The target was a YkgJ family cysteine cluster protein from a Candidatus Bathyarchaeota archaeon.

Target sequence: MILASMSFKCQQCGKCCRDLVFRDHGILRGLTLLPEKTELFREEVIEPYLGSGKHPESVTFTILAYQLTETVCPHLAENMCKIYDNRPASCRQFPFSLDPDPDEGVLLGVDLNCPAAVELVNNCTGQIAFSDRDAAAKLFSLKQLAMKKPRQVWIYDLAQEKWVRYDSLD

Starting nanobody, numbered sequentially and not by an antibody scheme: QLQLVESGGGLVQAGGSLRLSCTASGSSGYLGWFRQGPGKEREFVASIITSNGNTYYADSVKGRFTISRDNAKNTLYLQMNSLKSEDTAVYYCAALIVPTDLTIYLHWGKGTRVTVSS

A model of the two together, with the target as the first chain:
Amino acid sequence: MILASMSFKCQQCGKCCRDLVFRDHGILRGLTLLPEKTELFREEVIEPYLGSGKHPESVTFTILAYQLTETVCPHLAENMCKIYDNRPASCRQFPFSLDPDPDEGVLLGVDLNCPAAVELVNNCTGQIAFSDRDAAAKLFSLKQLAMKKPRQVWIYDLAQEKWVRYDSLD
Amino acid sequence: QLQLVESGGGLVQAGGSLRLSCTASGSSGYLGWFRQGPGKEREFVASIITSNGNTYYADSVKGRFTISRDNAKNTLYLQMNSLKSEDTAVYYCAALIVPTDLTIYLHWGKGTRVTVSS
Repeated sequence: MILASMSFKCQQCGKCCRDLVFRDHGILRGLTLLPEKTELFREEVIEPYLGSGKHPESVTFTILAYQLTETVCPHLAENMCKIYDNRPASCRQFPFSLDPDPDEGVLLGVDLNCPAAVELVNNCTGQIAFSDRDAAAKLFSLKQLAMKKPRQVWIYDLAQEKWVRYDSLD
Repeated sequence: QLQLVESGGGLVQAGGSLRLSCTASGSSGYLGWFRQGPGKEREFVASIITSNGNTYYADSVKGRFTISRDNAKNTLYLQMNSLKSEDTAVYYCAALIVPTDLTIYLHWGKGTRVTVSS
């Protein structure tokens, strides 16, 4: 018998909408945006994130995902997200993340910079429910593709302003 | 079953340092450290995300405490510097498991006591 799970309840404190540009495996990157959510942002604050193909200059090169270049989300106002019900997948899975791992299969993360996530963990005696499994699955699939085909996947480094092949990362 | 064992607690004078350790008996996704002071509710201290190494700290410990992980030893550390009497607490390590049904399970260690004397 599975015990009842405790669920994340966002307090809309605004912390997860800040410090969005970070270093990840030597690459400077922003908040991941799947293509269907890029329309929520102005073109000037969006760059490519992941691409697929032999070379970025190839006519067959395909952009799989984008990233927000702003350290503070443009939709943050008065410590509240103005588009909460229409958030990108990265925000819908928050505070959780899933990462593929060659040895463990799946690594789970919980962002404890979020006070609501701290409250959830601190009051939990066993099971924690995922905030949005579909969002997490979509993002995980992109990471899995990169891990499985590291010579065909490219990541755009905001610091160097160029594509870096995924197999050149740690 | 995952078992978490904390160590390194003890009595220390204010201004001193201690390093806490947490060792897991199997595969683990270390979450971080919490503490419970006398007559207080348990509170967050520091966390680390295993996959990318990102760390977070409670405001009360920023600049004084450092969380880290040694993958070879499968050990989580908390380096505590410039200790204050307010840091007196039982310190707990926490970790996550994702079993085959994809339910997230949270595990706590038994705790290690830190006493900071004036």

All structures and changes in binding were computed, not measured in the lab.

The first mutant carried L106Y. The binder's L106 lay against target V121 and C124 and shared a backbone hydrogen bond with G126. With L106Y, the predicted affinity for the target fell sharply. The tyrosine hydrogen-bonded to the backbone of target V121 and touched T125, but the G126 bond was gone and the binder had shifted. The ring was probably too bulky to sit where leucine had. The starting design remained the incumbent, the best design so far and the parent of the next mutant.

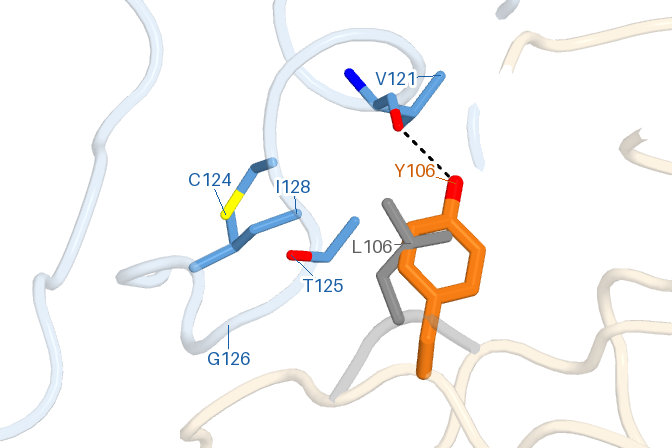
L106Y near target V121, C124, T125 and G126, with the old side chain gray, the new one orange and target residues blue. The close-ups each come from a single predicted structure, whose polar contacts are dashed; the text goes by what most predictions agree on, which may be fewer bonds.

Next came L31M+S51F. Binder L31 touched the hydrophobic target residues V110, L112 and V121, while S51 hydrogen-bonded to D99 and rested against L107. For this pair, affinity was expected to decrease greatly. M31 found no lasting contact, and F51 stayed against target D99 and L107 but had no hydroxyl to bond with the aspartate. Either loss could have contributed, and neither mutation was kept.

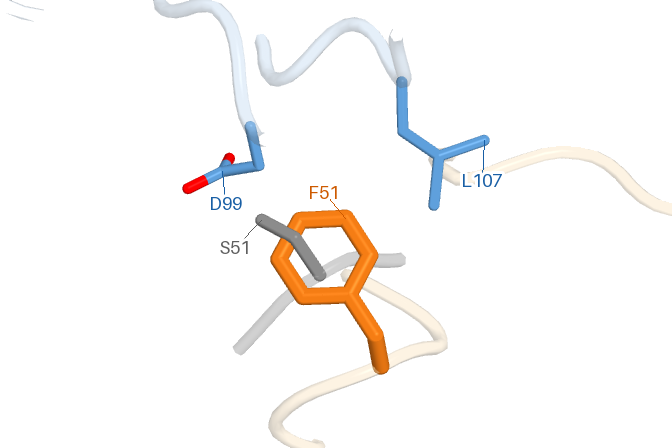
S51F beside target D99 and L107.

L31M was then tested alone, replacing the same leucine against target V110, L112 and V121. The computation placed it below the incumbent. Methionine again made no stable contact, and the hydrogen bonds from binder R42 to target N122 and from binder S51 to target D99 were lost. A flexible, unbranched chain may have fitted this patch less well than leucine. The drop was smaller than for the pair, suggesting that S51F had done harm of its own.

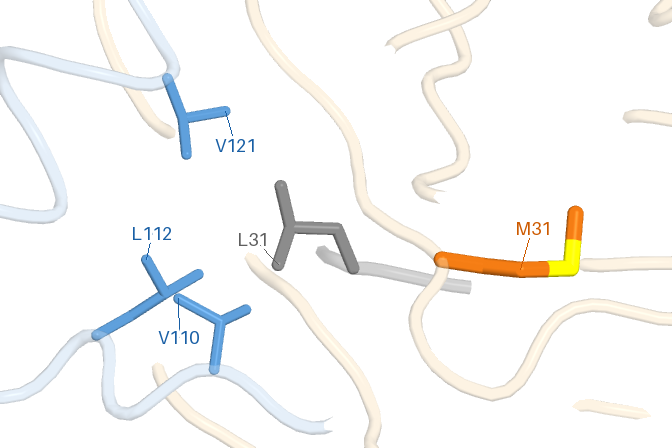
L31M with target V110, L112 and V121.

S47Y+I104L changed a serine touching target L112 and an isoleucine nestled among target F96, L108, I128 and F130, its backbone bonded to I128. According to the prediction, the pair made the binder much worse at holding the target. The binder could not be placed reliably, so there were no new contacts to interpret. Crowding by tyrosine and a mismatched leucine shape were both plausible, but could not be separated.

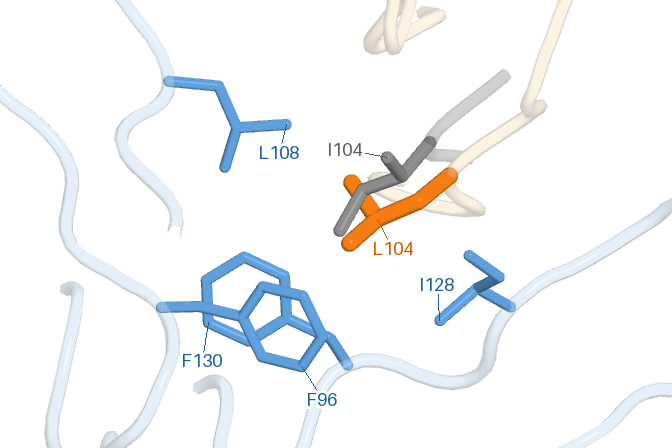
I104L with target F96, L108, I128 and F130.

L106I moved the branch point of the binder side chain that met target V121 and C124. With L106I in place, the modelled binder appeared to underperform the incumbent by a wide margin. Isoleucine kept both contacts and the G126 bond, and even reached target I128. Elsewhere, however, binder L31 left target L112 and V121, and binder R42 lost a hydrogen bond to N122. The cost may have come from these disturbances around the site.

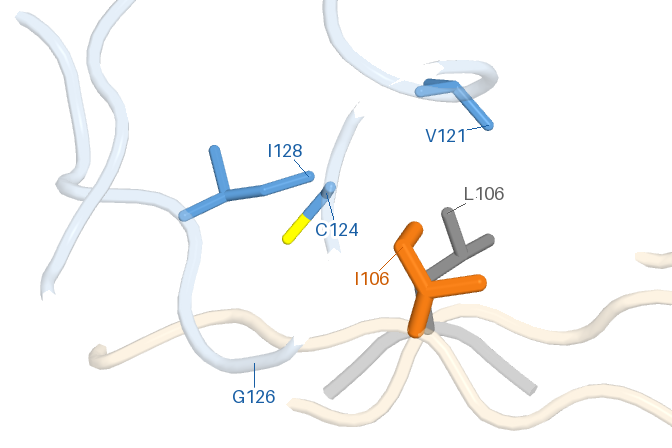
L106I among target V121, C124, G126 and I128.

L31M+L96Y+Y105K+L106V altered the two binder leucines touching target V121, along with L96, which met target L108 and V110, and Y105, which hydrogen-bonded to target Q127. With these mutations, computed affinity fell steeply. No dependable arrangement of the complex emerged. Reshaping three hydrophobic contacts at once might have been too disruptive, but no single mutation could be blamed.

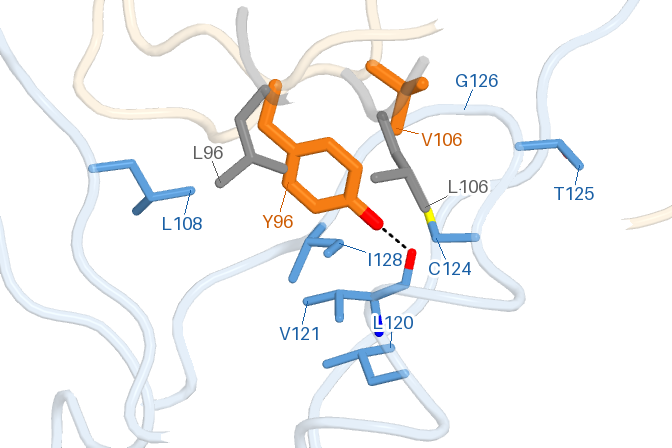
L96Y and L106V near target L108, V121, C124 and I128.

L31M+L106E combined the methionine substitution with an acid in place of the leucine against target V121 and C124. Affinity was predicted to decrease, so the starting design remained the incumbent. M31 again had no steady partner, whereas E106 preserved both contacts and the G126 backbone bond. The setback resembled that of L31M alone, so the methylene groups of glutamate may have partly stood in for leucine.

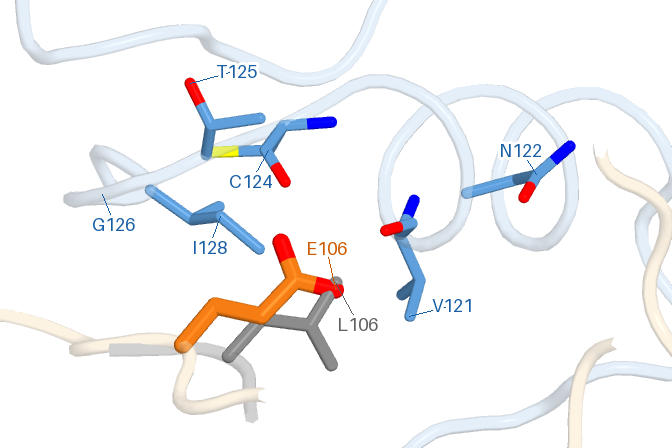
L106E with target V121, N122, C124 and G126.

In S28A+T103I, the replaced serine had no regular contact with the target, and the threonine leaned on target Q127. The prediction ranked this mutant above the incumbent. A28 remained unengaged and I103 still met Q127, while binder T50 gained a contact with target L107 and binder Y105 lost its hydrogen bond to Q127. Isoleucine may have offered more nonpolar surface to the glutamine side chain, though the contacts did not establish which mutation helped. Both were carried forward.

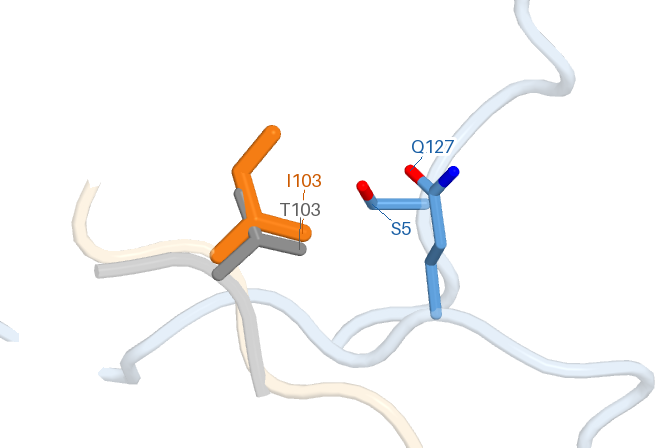
T103I with target S5 and Q127.

On that background, L102W enlarged a binder leucine that rested against target R133. According to the prediction, it made the binder better at holding the target. Tryptophan retained R133 and extended to target L98, F130, A136 and A137. Its broad ring probably covered hydrophobic surface that leucine had left exposed. This mutant became the incumbent.

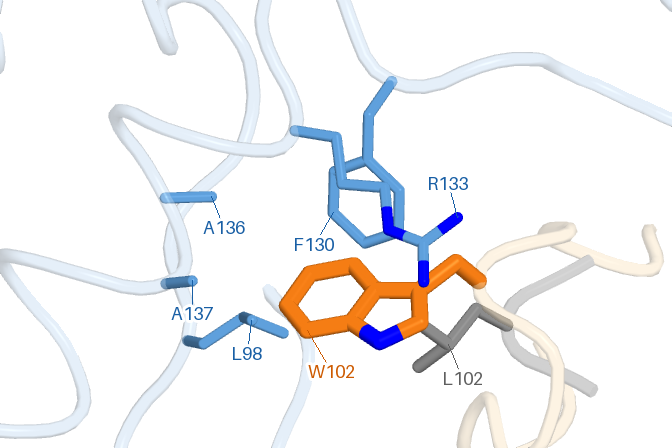
L102W with target L98, F130, R133, A136 and A137.

P99D+T100E+W102L+L106V put acids at two binder positions without lasting contacts, removed the tryptophan beside target F130 and R133, and shortened the leucine against V121 and C124. With these in place, the binder appeared in the model to underperform the incumbent. L102 did not reach target A136 or A137, V106 touched only C124, and binder L31 lost target V110 and V121. Reduced hydrophobic contact was a plausible cause, although the added charges might also have mattered.

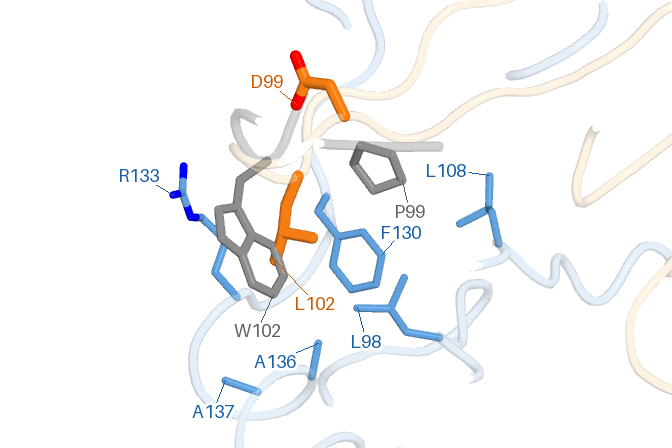
W102L and P99D near target L98, L108, F130 and R133.

I97T introduced a polar side chain at a binder position with no consistent target partner. With I97T, predicted affinity stayed about where it was. Threonine found no partner either, although binder Y56 gained a contact with target D111. The side chain probably contributed little directly, and the mutation was not retained.

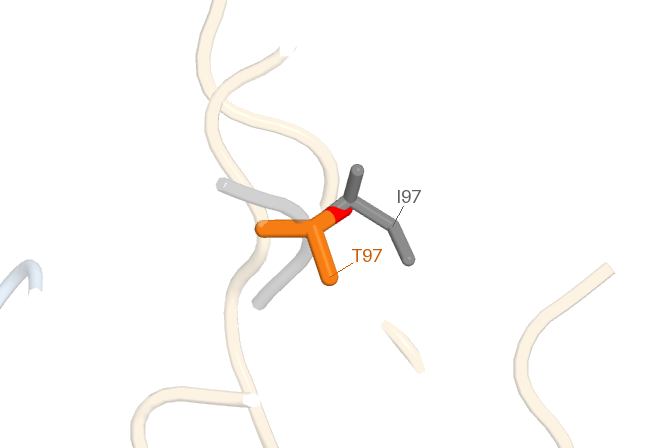
I97T, with no target residue close enough to be drawn.

L106I was tried again, now in the incumbent containing W102, where L106 still met target V121 and C124. Affinity was expected to decrease with this change. Isoleucine kept the backbone bond and touched target G126, but lost both V121 and C124. Similar size and hydrophobicity were apparently not enough to replace leucine in either background.

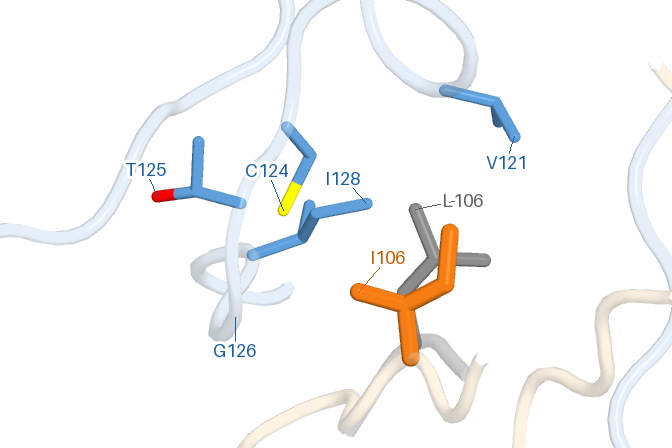
L106I beside target V121, C124, T125 and G126.

P99S+W102L replaced a binder proline lacking steady contacts and the tryptophan that spanned target L98, F130, R133, A136 and A137. The computation placed the pair about level with the incumbent, which was retained. L102 kept the first three partners, and the backbone of binder D101 gained a hydrogen bond to target R133. Removing proline may have let the loop settle in a way that offset the smaller side chain.

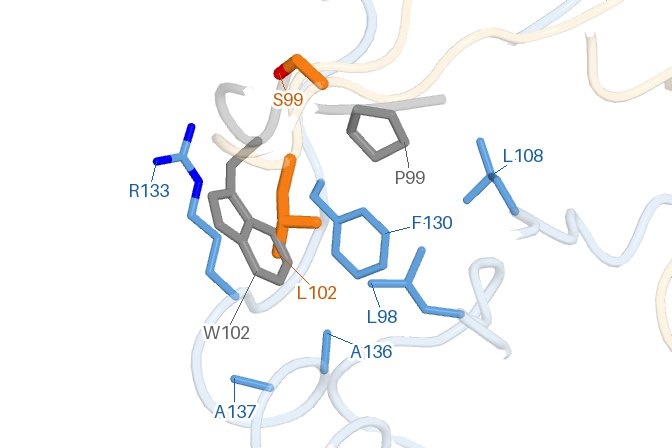
W102L and P99S with target L98, F130, R133, A136 and A137.

L31M+I49W+L96M+W102V followed. Binder L31 touched target V110 and V121, I49 grazed V110, L96 met L108 and V110, and W102 covered the patch around F130 and R133. According to the prediction, the combination made the binder far worse at holding the target. W49 reached target G109 and M96 added V121, but M31 was unengaged. V102 formed a backbone bond with target F130 while keeping only R133 among its former partners, and binder R42 lost contacts with N122. The losses presumably outweighed the gains, though they could not be assigned to one mutation.

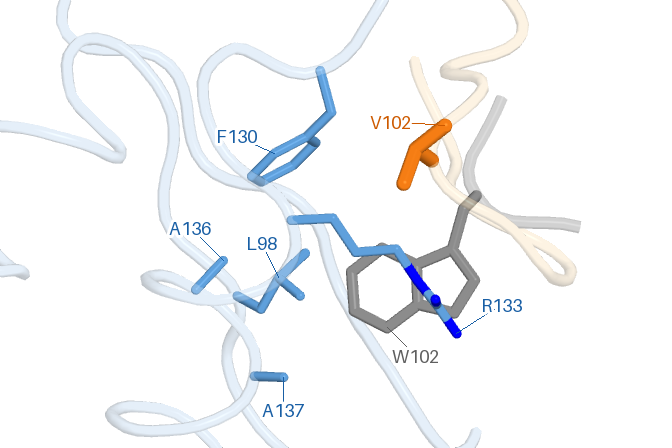
W102V with target L98, F130, R133, A136 and A137.

S27N lengthened a binder serine that hydrogen-bonded to target E104. With S27N in place, the modelled binder appeared to roughly match the incumbent. Asparagine made no persistent contact, which suggested that the bond was worth little, perhaps because water could satisfy the glutamate equally well. S27 was kept.

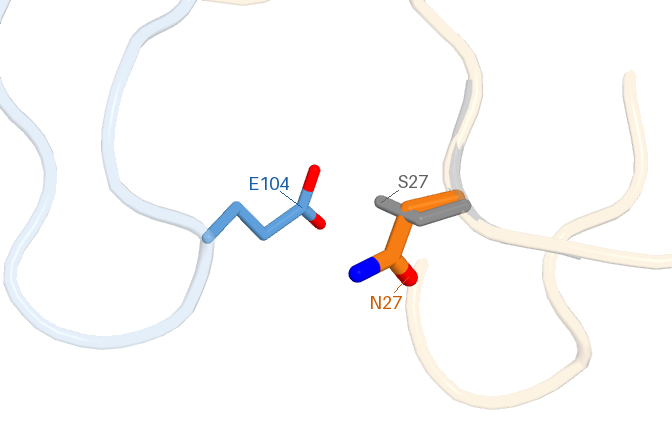
S27N near target E104.

In Y30V+W102L+Y105T+L106V, the replaced Y30 had no stable contact, W102 covered the target patch around F130, Y105 lay against Q127, and L106 met V121 and C124. With these mutations, predicted affinity rose. V30 engaged target L108, G109 and V110, and L102 touched L98, F130 and R133 while forming a backbone bond with F130. T105 only brushed target Q127, and V106 held V121 and C124 without the G126 bond. Binder L31 left target V110 and V121, as binder I49 gained G109 and L96 gained V121. A compact valine at position 30 may have allowed a closer fit to the target strand, but its effect was never isolated. All four mutations entered the incumbent.

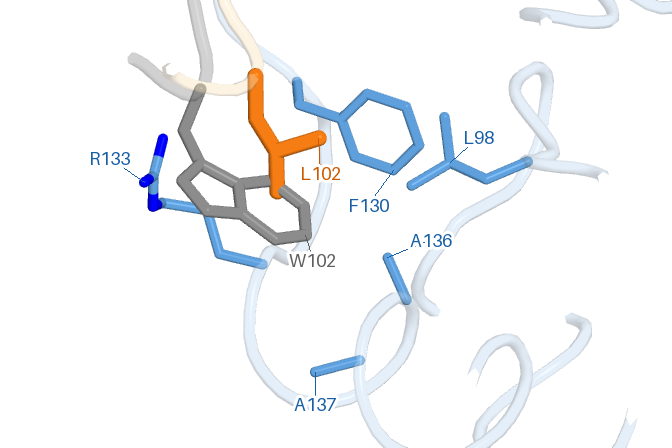
W102L beside target L98, F130, R133, A136 and A137.

A28S+I97G+I103T+V106H changed binder residues that, respectively, grazed target L107, grazed L108, leaned on Q127, and met V121 and C124. For this set, affinity was expected to decrease greatly. S28 and G97 had no steady contacts, T103 kept Q127, and H106 traded its nonpolar contacts for a hydrogen bond to the backbone of target C124. Binder V30 lost target V110, and binder R42 lost backbone-mediated bonds with N122. Histidine may have fitted poorly, as tyrosine seemed to, and glycine may have loosened the loop. The mutant was discarded.

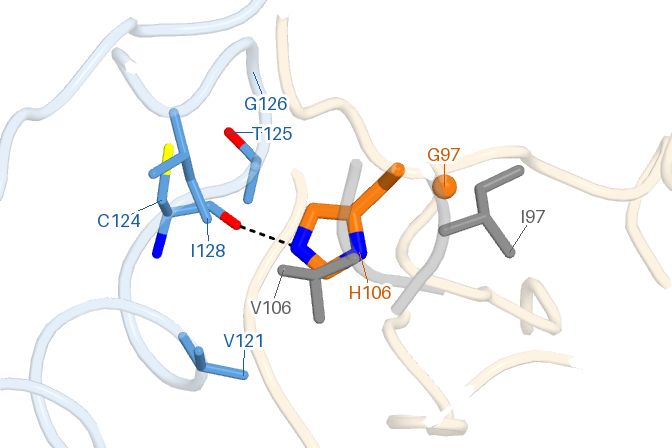
V106H and I97G with target V121, C124, T125, G126 and I128.

The best design overall was therefore S28A+Y30V+T103I+Y105T+L106V, with position 102 back at leucine. It was predicted to bind far better than the starting nanobody, and its interface was modelled with confidence.

Final sequence: QLQLVESGGGLVQAGGSLRLSCTASGSAGVLGWFRQGPGKEREFVASIITSNGNTYYADSVKGRFTISRDNAKNTLYLQMNSLKSEDTAVYYCAALIVPTDLIITVHWGKGTRVTVSS

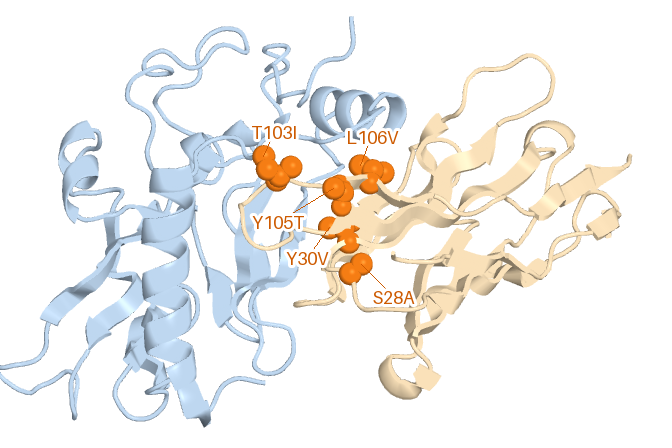
The final complex, with the target pale blue, the binder pale orange and side chains that differ from the start as orange spheres.

The predictions favored a binder that covered the target's hydrophobic surface with closely fitting, mostly aliphatic side chains. Binder V30, I49, L96 and V98 lined the target strand from L108 to V110, while I104 sat among target F96, L108, I128 and F130. Binder F34 and F44 supplied aromatic contacts to the helix bearing V118 and V121. Position 102 accommodated tryptophan or, with suitable accompanying mutations, leucine, and isoleucine at 103 was favored together with alanine at 28. The best design also held hydrogen bonds from binder R42 to target N122 and from binder S51 to target D99, plus backbone pairing with target I128 and F130. The bond from binder S27 seemed dispensable.

Binder position 106 did best with a modest nonpolar side chain against target V121 and C124: leucine, or valine in the final combination, although other mutants containing that valine lost ground. The predictions argued against tyrosine or isoleucine there, methionine at 31 and probably phenylalanine at 51. Histidine at 106, S47Y+I104L and large aromatics at 49 or 96 also looked worth avoiding, with less certainty because they were tested only in combination.